Redesigning a minibinder against a coiled-coil protein

The target is a coiled coil domain-containing protein from the Cyanobacteriota/Melainabacteria group, possibly just one domain of it. Its site is a stretch of neighbouring helices, with methionine, leucine and alanine along the middle and charged side chains at the edges.

Target sequence: MECSKSDYEGNMECKLRELGAKIDEMTSKAGELSAKAGEAKEQAACKLKELNEKREAAGKKFNEMKDASGEAWTEFRGGMDKAFDELKAAMEELRLGSERAAEKLSH

Starting minibinder, 89 residues: SELERQKRPLAGFIELLLSLAGKYVPPEIIEEARRALRAKDYERTRDVMKEIVRRLEAKGELLIAFRSSVAVFTLDMLIEDIEEAEAAQ

The two are predicted to dock like this:
């Protein structure tokens, strides 16, 4: 239990840190889009904000899990898995928005 | 499987981006990304897509570069999901 929990916590902390860095990088790139990209820039900013909110929610759940012990671990792990499912859904929305916008340009 | 459902939409998105990037990026780099994608070598696909992004940015094609960066981001997450699925076995 404790060895499995410790491995899970280490892996999850790394994932959240890397994800935060990737979201920050994407947000910076979206900010560099010109006014001519108008709607695409605003859509990207909106979706990245939603993605970062989901990452922050996963981070909050992670911190709650770090305080959990014993038999509560399984329940908090399940909550973490759900938080990451929501994060993946937000990522898919970002990808789909980018794809729909690109299809409009491909004629 | 869940991973298979994630992979198929992403491959279509990357093929679209490679088609659009072809006017700005040397064809040998586009073909390398396409070849890697079709071989399901997602780490190689991601690495070549990163180079495509860099070249698009250098040419000032920031919107296409941003969309290609979204594909890189999605590939990174897919690679992590694959690694986790393999580790859980």
């Amino acid at each position: 239990m404790e060895c499995s929990k410790s491995d899970y916590e280490g892996n999850m902390e790394c994932k959240l840190r890397e994800l935060g860095a990737k979201i920050d990088e994407m947000t910076s790139k979206a900010g560099e889009l010109s006014a001519k990209a108008g709607e695409a820039k605003e859509q990207a900013a909106c979706k990245l904000k939603e993605l970062n909110e989901k990452r922050e929610a996963a981070g909050k759940k992670f911190n709650e899990m770090k305080d959990a012990s014993g038999e509560a671990w399984t329940e908090f792990r399940g909550g973490m898995d759900k938080a990451f499912d929501e994060l993946k859904a937000a990522m898919e929305e970002l990808r789909l928005g980018s794809e729909r916008a690109a299809e409009k340009l491909s004629h | 499987s869940e991973l298979e459902r994630q992979k198929r939409p992403l491959a279509g998105f990357i093929e679209l981006l490679l088609s659009l990037a072809g006017k700005y990026v040397p064809p040998e780099i586009i073909e390398e990304a396409r070849r890697a994608l079709r071989a399901k070598d997602y780490e190689r696909t991601r690495d070549v897509m990163k180079e495509i992004v860099r070249r698009l940015e250098a040419k000032g094609e920031l919107l296409i570069a941003f969309r290609s960066s979204v594909a890189v981001f999605t590939l990174d997450m897919l690679i992590e999901d694959i690694e986790e699925a393999e580790a859980a076995q």

The binder lays its fourth helix along the site, presenting F66, V70 and F73, while its first helix leans on the target's C-terminal end. All structures and binding outcomes here come from computational prediction, and none has been measured experimentally. Each design makes swaps in the best binder so far, the incumbent.

The first design swaps R to L at position 67, which rests on target A101 and A102, and T to H at 74, which grazes M91 and R95. Predicted affinity decreases sharply. No reliable pose emerges; histidine may be too bulky there, but either swap could be responsible.

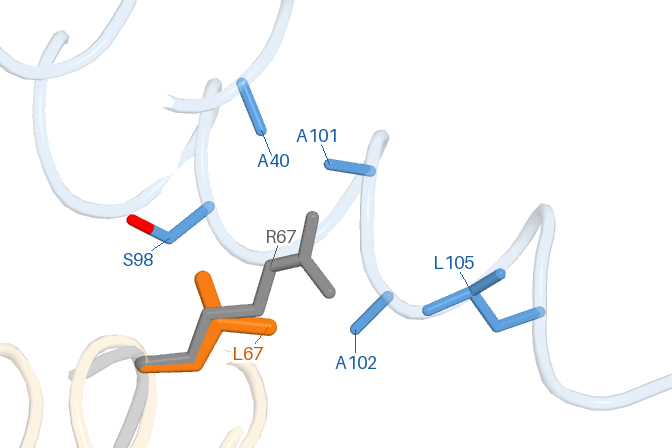
R to L at 67, overlaid on the incumbent's pose near target A101 and A102, with the old side chain gray, the new one orange and target residues blue. Throughout, dashed lines are the polar contacts of just the one model drawn; the text counts only contacts that most of the models share.

Next come F to W at position 13, E to S at 57 and E to D at 80. Binder F13 lies against target R95, S98 and E99, E57 pairs with target K29, and E80 sits near target E18. The design underperforms badly in silico. It has no dependable pose, perhaps because of the larger ring or the lost salt bridge.

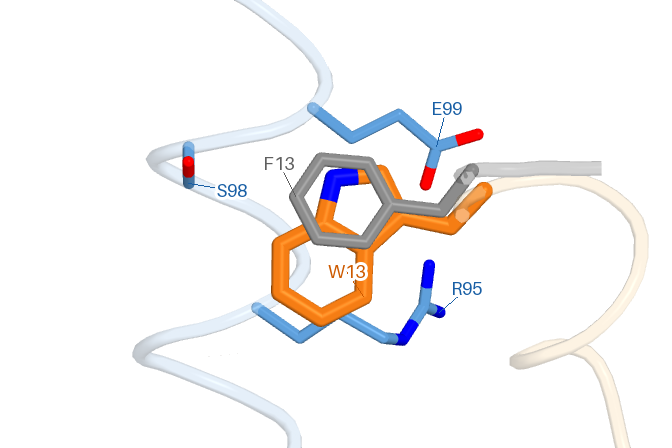
F to W at 13, beside target R95, S98 and E99.

L to K at position 16 changes a contact with target A102 and E103, and F to Y at 66 changes the ring seated among target M26, K29, A30, A44 and L48. Predicted affinity decreases. The binder docks differently, with K16 lacking a steady partner and Y66 hydrogen bonding to the backbone of target K47 and L51. The original, largely nonpolar pocket may suit a hydroxyl poorly.

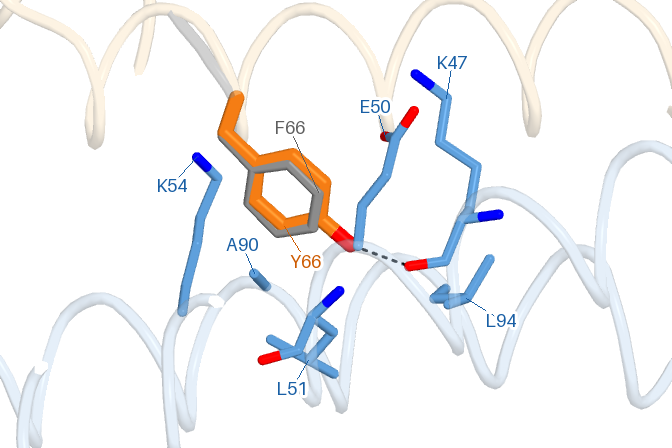
F to Y at 66, with the old binder overlaid on the new pose, near target K47, E50, L51 and K54.

Binder F73 touches target L19, K22, I23, M26, L51 and M91, and binder D81 forms a salt bridge with target K88. With F to I at position 73 and D to S at 81, the design outperforms the start in silico and becomes the incumbent. I73 keeps target K22, M26 and M91, while S81 has no lasting partner. Lost contacts hardly explain a gain, though a smaller hydrophobic side chain may seat more comfortably.

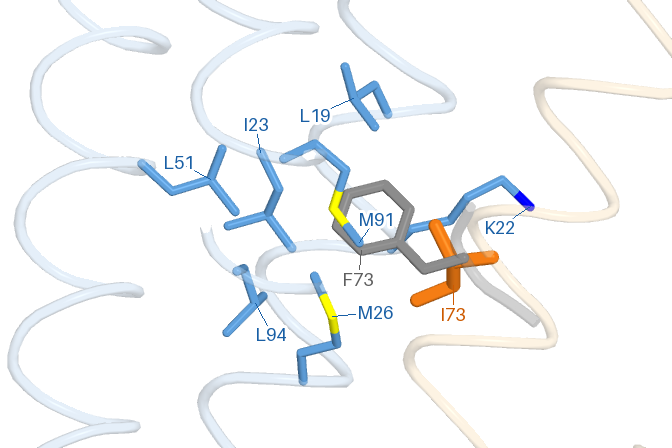
F to I at 73, among target L19, K22, M26 and M91.

F to Y at position 66, in the pocket by target M26, now comes with T to N at 74, which rests on target R95. Predicted affinity falls steeply. No convincing pose is found, and added polarity at both packing positions is a plausible cause.

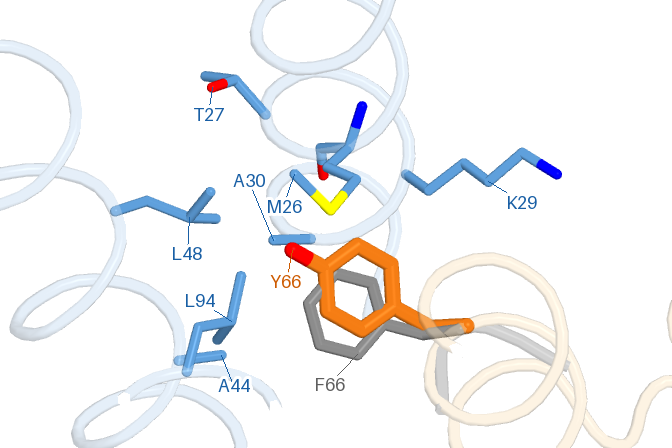
F to Y at 66, overlaid on the incumbent's pose among target M26, A30, A44 and L48.

Another design combines F to Y at position 66 with L to I at 63, which touches target L33 and A40, and I to M at 73, over target K22, M26 and M91. It underperforms in silico. M73 keeps those partners, but I63 moves to target A37 and Y66 retains only M26 and A44, suggesting a poorer fit in the pocket.

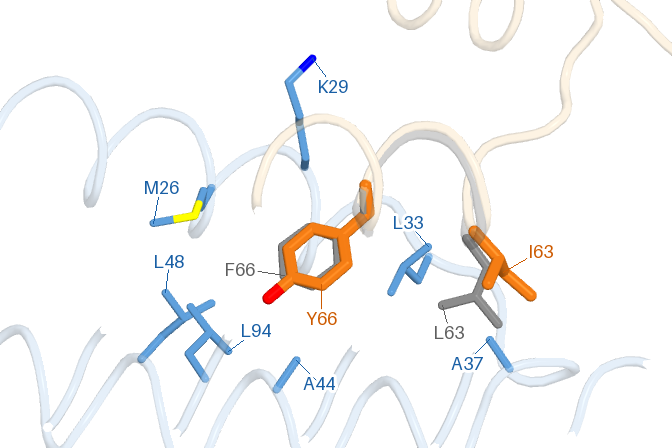
F to Y at 66 and L to I at 63, near target M26, L33, A37 and A44.

L to E at position 62 replaces a leucine lying against target E32, and S to D at 81 returns an unengaged serine to aspartate. Predicted affinity increases, and both swaps are kept. E62 sits against target L33 and S34, hydrogen bonding to the serine's side chain and backbone. D81 regains target K88, and binder R67 gains a hydrogen bond to target S98. A carboxylate probably suits this polar loop, though the restored salt bridge may share the credit.

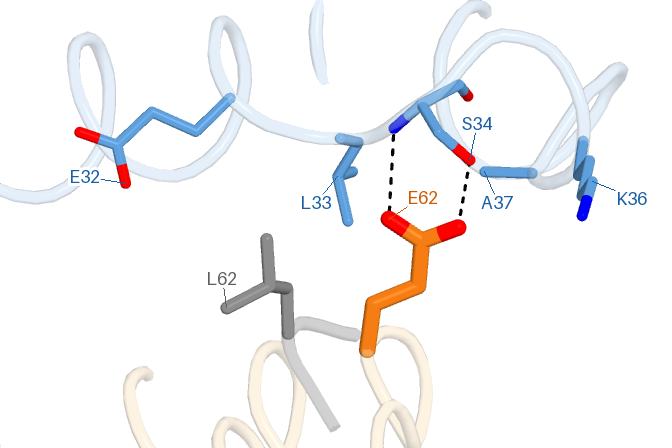
L to E at 62, beside target E32, L33 and S34.

I to V at position 64 trims a residue that only brushes target L105, while F to T at 66 removes the ring from target M26, K29, A30, L33 and A44. The result is a large decrease in predicted affinity. There is no trustworthy pose, and an emptied pocket seems the likelier cause.

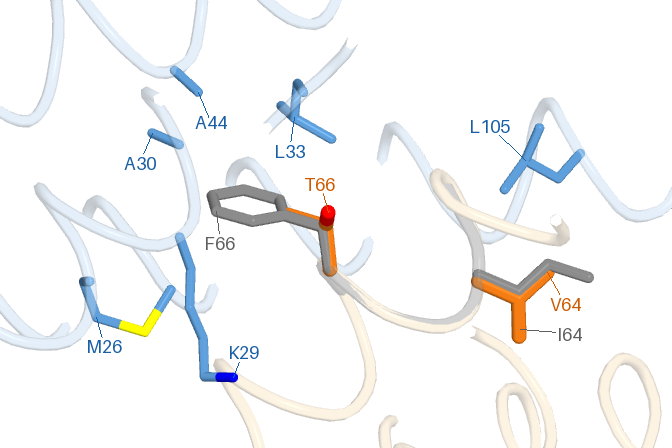
F to T at 66 and I to V at 64, overlaid on the incumbent's pose near target M26, A30, A44 and L105.

The following design takes E to D at position 62, on target S34; L to F at 63, between target A37 and L105; and F to A at 66, in the pocket. It falls far below the incumbent in silico. No pose is reliable, and alanine presumably cannot fill the space the ring leaves, although the other swaps may contribute.

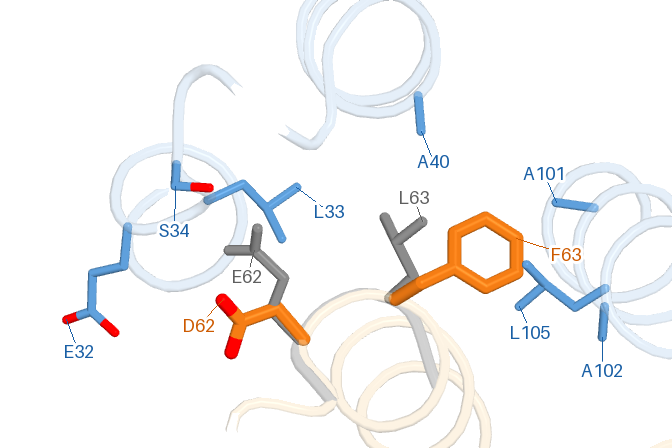
E to D at 62 and L to F at 63, overlaid on the incumbent's pose near target L33, S34 and L105.

At the periphery, G to Q at position 12 alters a glancing contact with target E99, and E to L at 84 replaces the salt-bridge partner of target K15. Predicted affinity decreases. Q12 still only grazes the target and L84 holds nothing steadily, so the lost charge pair probably matters.

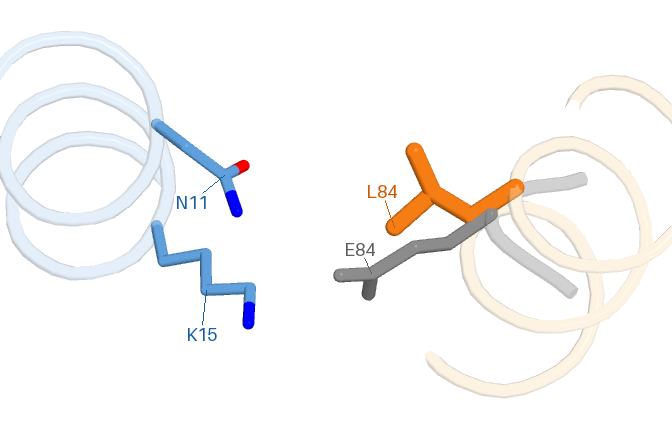
E to L at 84, near target N11 and K15.

Binder L20 rests on target A102, L105 and S106, and binder E62 holds target S34. Swapping L to Y at position 20 and E to I at 62 lowers predicted affinity greatly. Y20 hydrogen bonds to the backbone of target A102, but I62 merely leans on target E32 and L33. Losing the bonds to target S34, and that from binder R67 to target S98, may outweigh the gain.

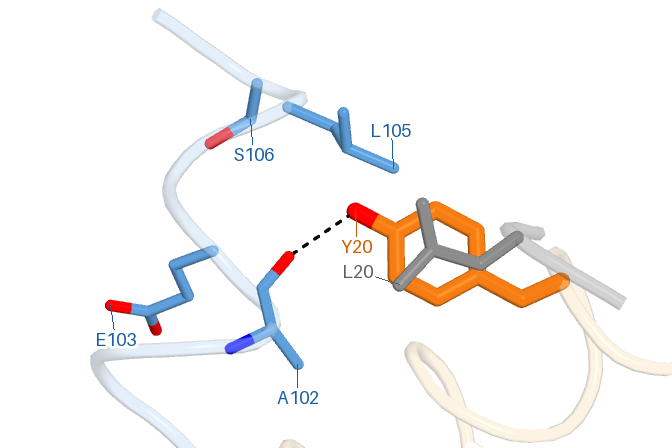
L to Y at 20, beside target A102, L105 and S106.

F to L at position 13, against target R95, S98 and E99, is paired with I to R at 73, against target K22 and M26. This design underperforms severely in silico. It finds no credible pose; arginine would put a positive charge beside a lysine and a methionine, which is probably unfavorable.

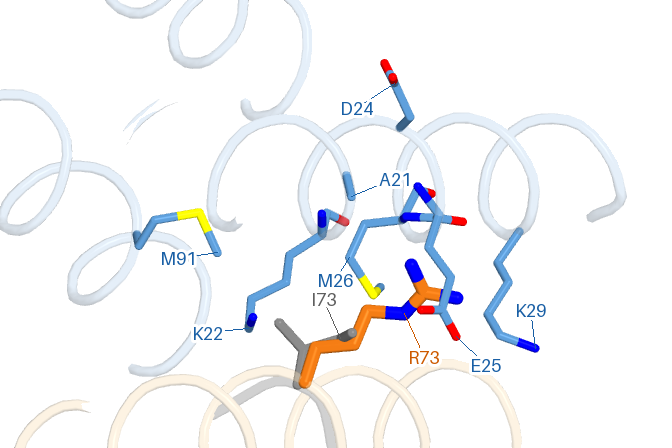
I to R at 73, overlaid on the incumbent's pose near target K22, E25 and M26.

The same F to L at position 13 accompanies R to M at 67, where arginine hydrogen bonds to target S98 and touches A101. Again predicted affinity drops a long way. The pose is uncertain, but both swaps could loosen the hold around target S98.

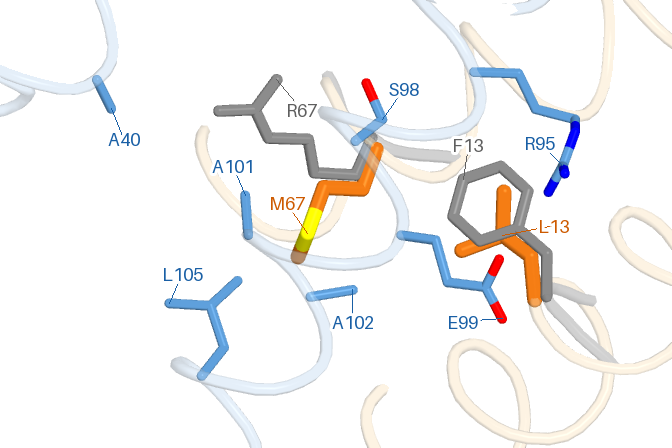
R to M at 67 and F to L at 13, overlaid on the incumbent's pose near target R95, S98 and A101.

F to L at position 13 is then combined with L to I at 20, which contacts target A102, L105 and S106. The design trails the incumbent by a wide margin in silico. I20 keeps those partners, whereas L13 loses target S98, binder R67 loses its bond to that serine, and binder F66 loses target M26. This points to the reach of the ring at 13, without isolating it.

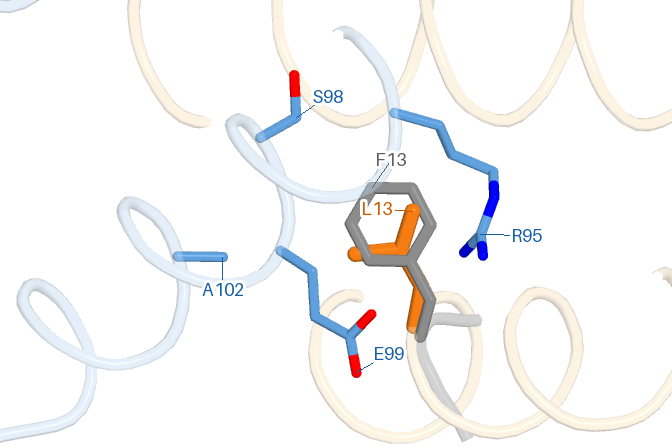
F to L at 13, beside target R95, S98 and E99.

P to D at position 9 changes a residue skimming target R95 and E99. With it come E to D at 62, on target S34, and V to A at 70, among target M26, L94, R95 and S98. Predicted affinity decreases. D9 stays marginal, D62 keeps the bond to the serine's backbone but loses the one to its side chain, and A70 scarcely reaches the target. Both shortened side chains may be too small.

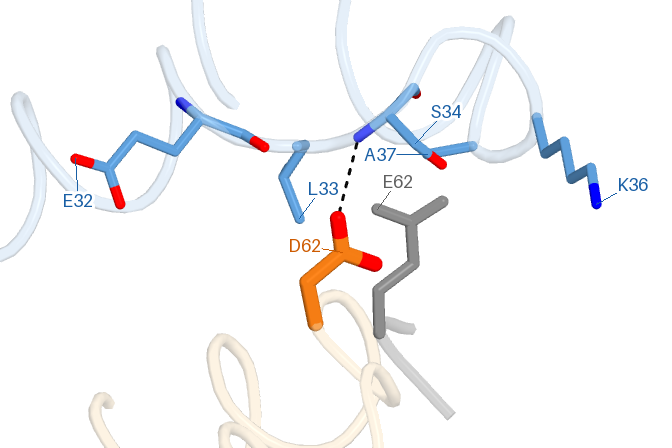
E to D at 62, beside target L33 and S34.

The next swaps are E to I at position 62, on target S34; I to M at 64, just reaching target L105; and S to Q at 69, against target M26 and K29. Together they underperform in silico. Q69 gains a hydrogen bond to target E25, but M64 is unengaged and I62 cannot bond to the loop, which is probably the greater cost.

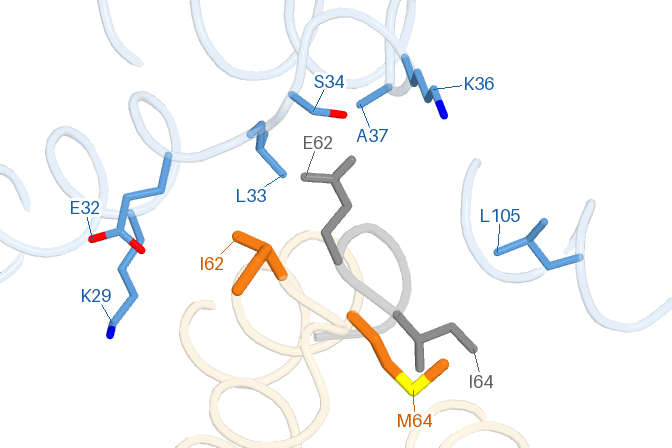
E to I at 62 and I to M at 64, near target E32, L33, S34 and L105.

R to L at position 67, on target S98 and A101, is tried with I to F at 73, on target K22 and M26. A large loss of predicted affinity follows. Without a dependable pose, contacts cannot explain it, though the result fits the earlier hint favoring isoleucine at 73.

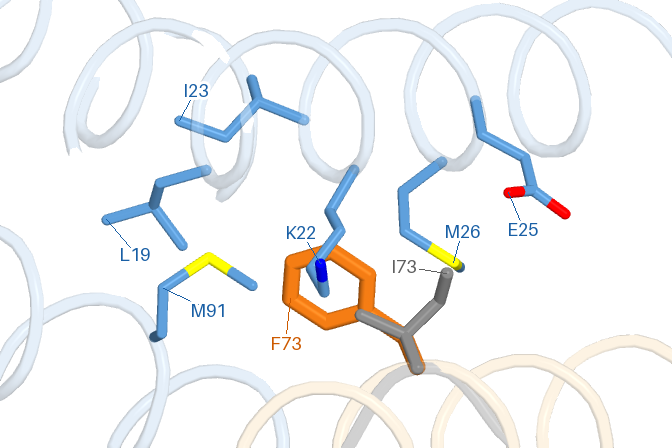
I to F at 73, overlaid on the incumbent's pose near target K22, M26 and M91.

E to I at position 62 and T to N at 74 replace partners of target S34 and R95, respectively. The design underperforms heavily in silico. The binder shifts, leaving I62 faintly touching target K54 and N74 bonded to the backbone of target E93, while the first helix loses contacts. The loop hydrogen bonds may help keep the binder in register.

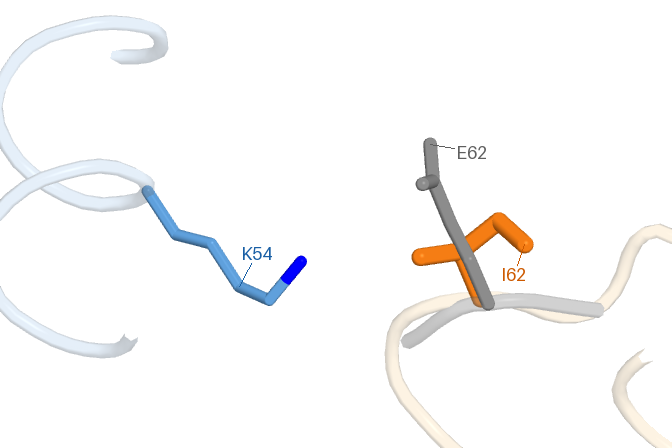
E to I at 62, with the old binder overlaid on the new pose, near target K54.

P to D at position 9, skimming target R95 and E99, is joined by L to K at 20, on target A102, L105 and S106, and R to I at 67, on target S98 and A101. Predicted affinity increases, making this the incumbent. K20 hydrogen bonds to the backbone of target L105 and touches H107, which binder K23 now engages too. I67 lies against target S98, A101 and A102, while D9 sits near the like charge of target E92. Lysines plausibly suit the target's C-terminus and isoleucine its alanine patch, but their contributions cannot be separated.

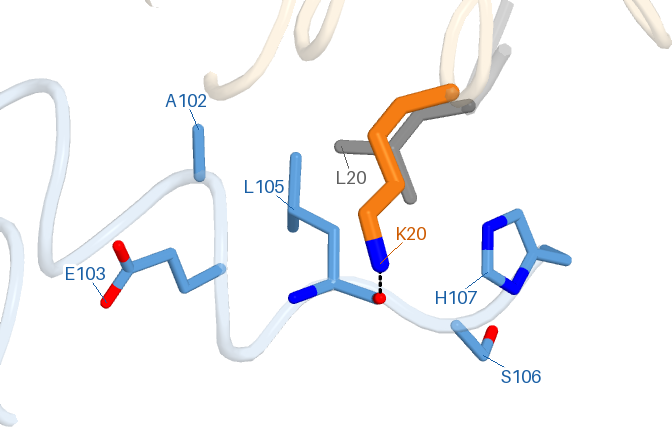
L to K at 20, beside target L105, S106 and H107.

That design is the best overall, far outperforming the start in silico, with a confidently modelled interface. It carries P to D at position 9, L to K at 20, L to E at 62, R to I at 67 and F to I at 73.

Final sequence: SELERQKRDLAGFIELLLSKAGKYVPPEIIEEARRALRAKDYERTRDVMKEIVRRLEAKGEELIAFISSVAVITLDMLIEDIEEAEAAQ

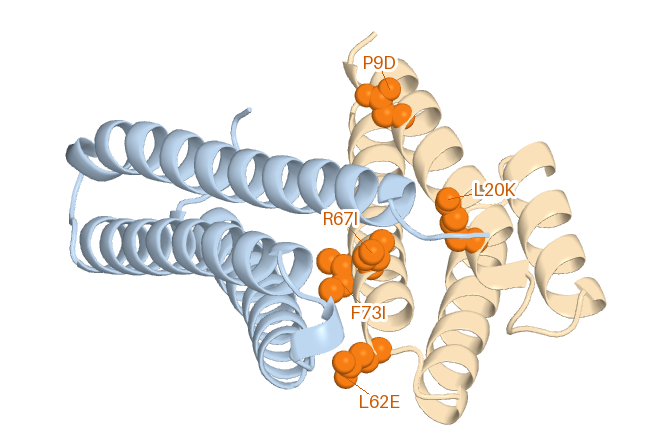
The final complex, with the target pale blue, the binder pale orange and side chains that differ from the start as orange spheres.

The predictions favor a hydrophobic core on the binder: phenylalanine at 66 in the pocket by target M26 and A44, phenylalanine at 13 and valine at 70 over target R95 and S98, and isoleucine at 73. Isoleucine also fits at 67, whereas leucine and methionine there appear only in much poorer designs, alongside other suspect swaps. Around that core, they favor polar anchors: glutamate at 62 for target S34, lysines at 20 and 23 for the target's tail, and acids at 57, 76, 81 and 84 facing target lysines. Because swaps always come in groups, these preferences are inferences. On that evidence, the predictions argue against shrinking or hydroxylating F66, replacing F13 or T74, putting a positive charge at 73, and shortening E62 or making it nonpolar.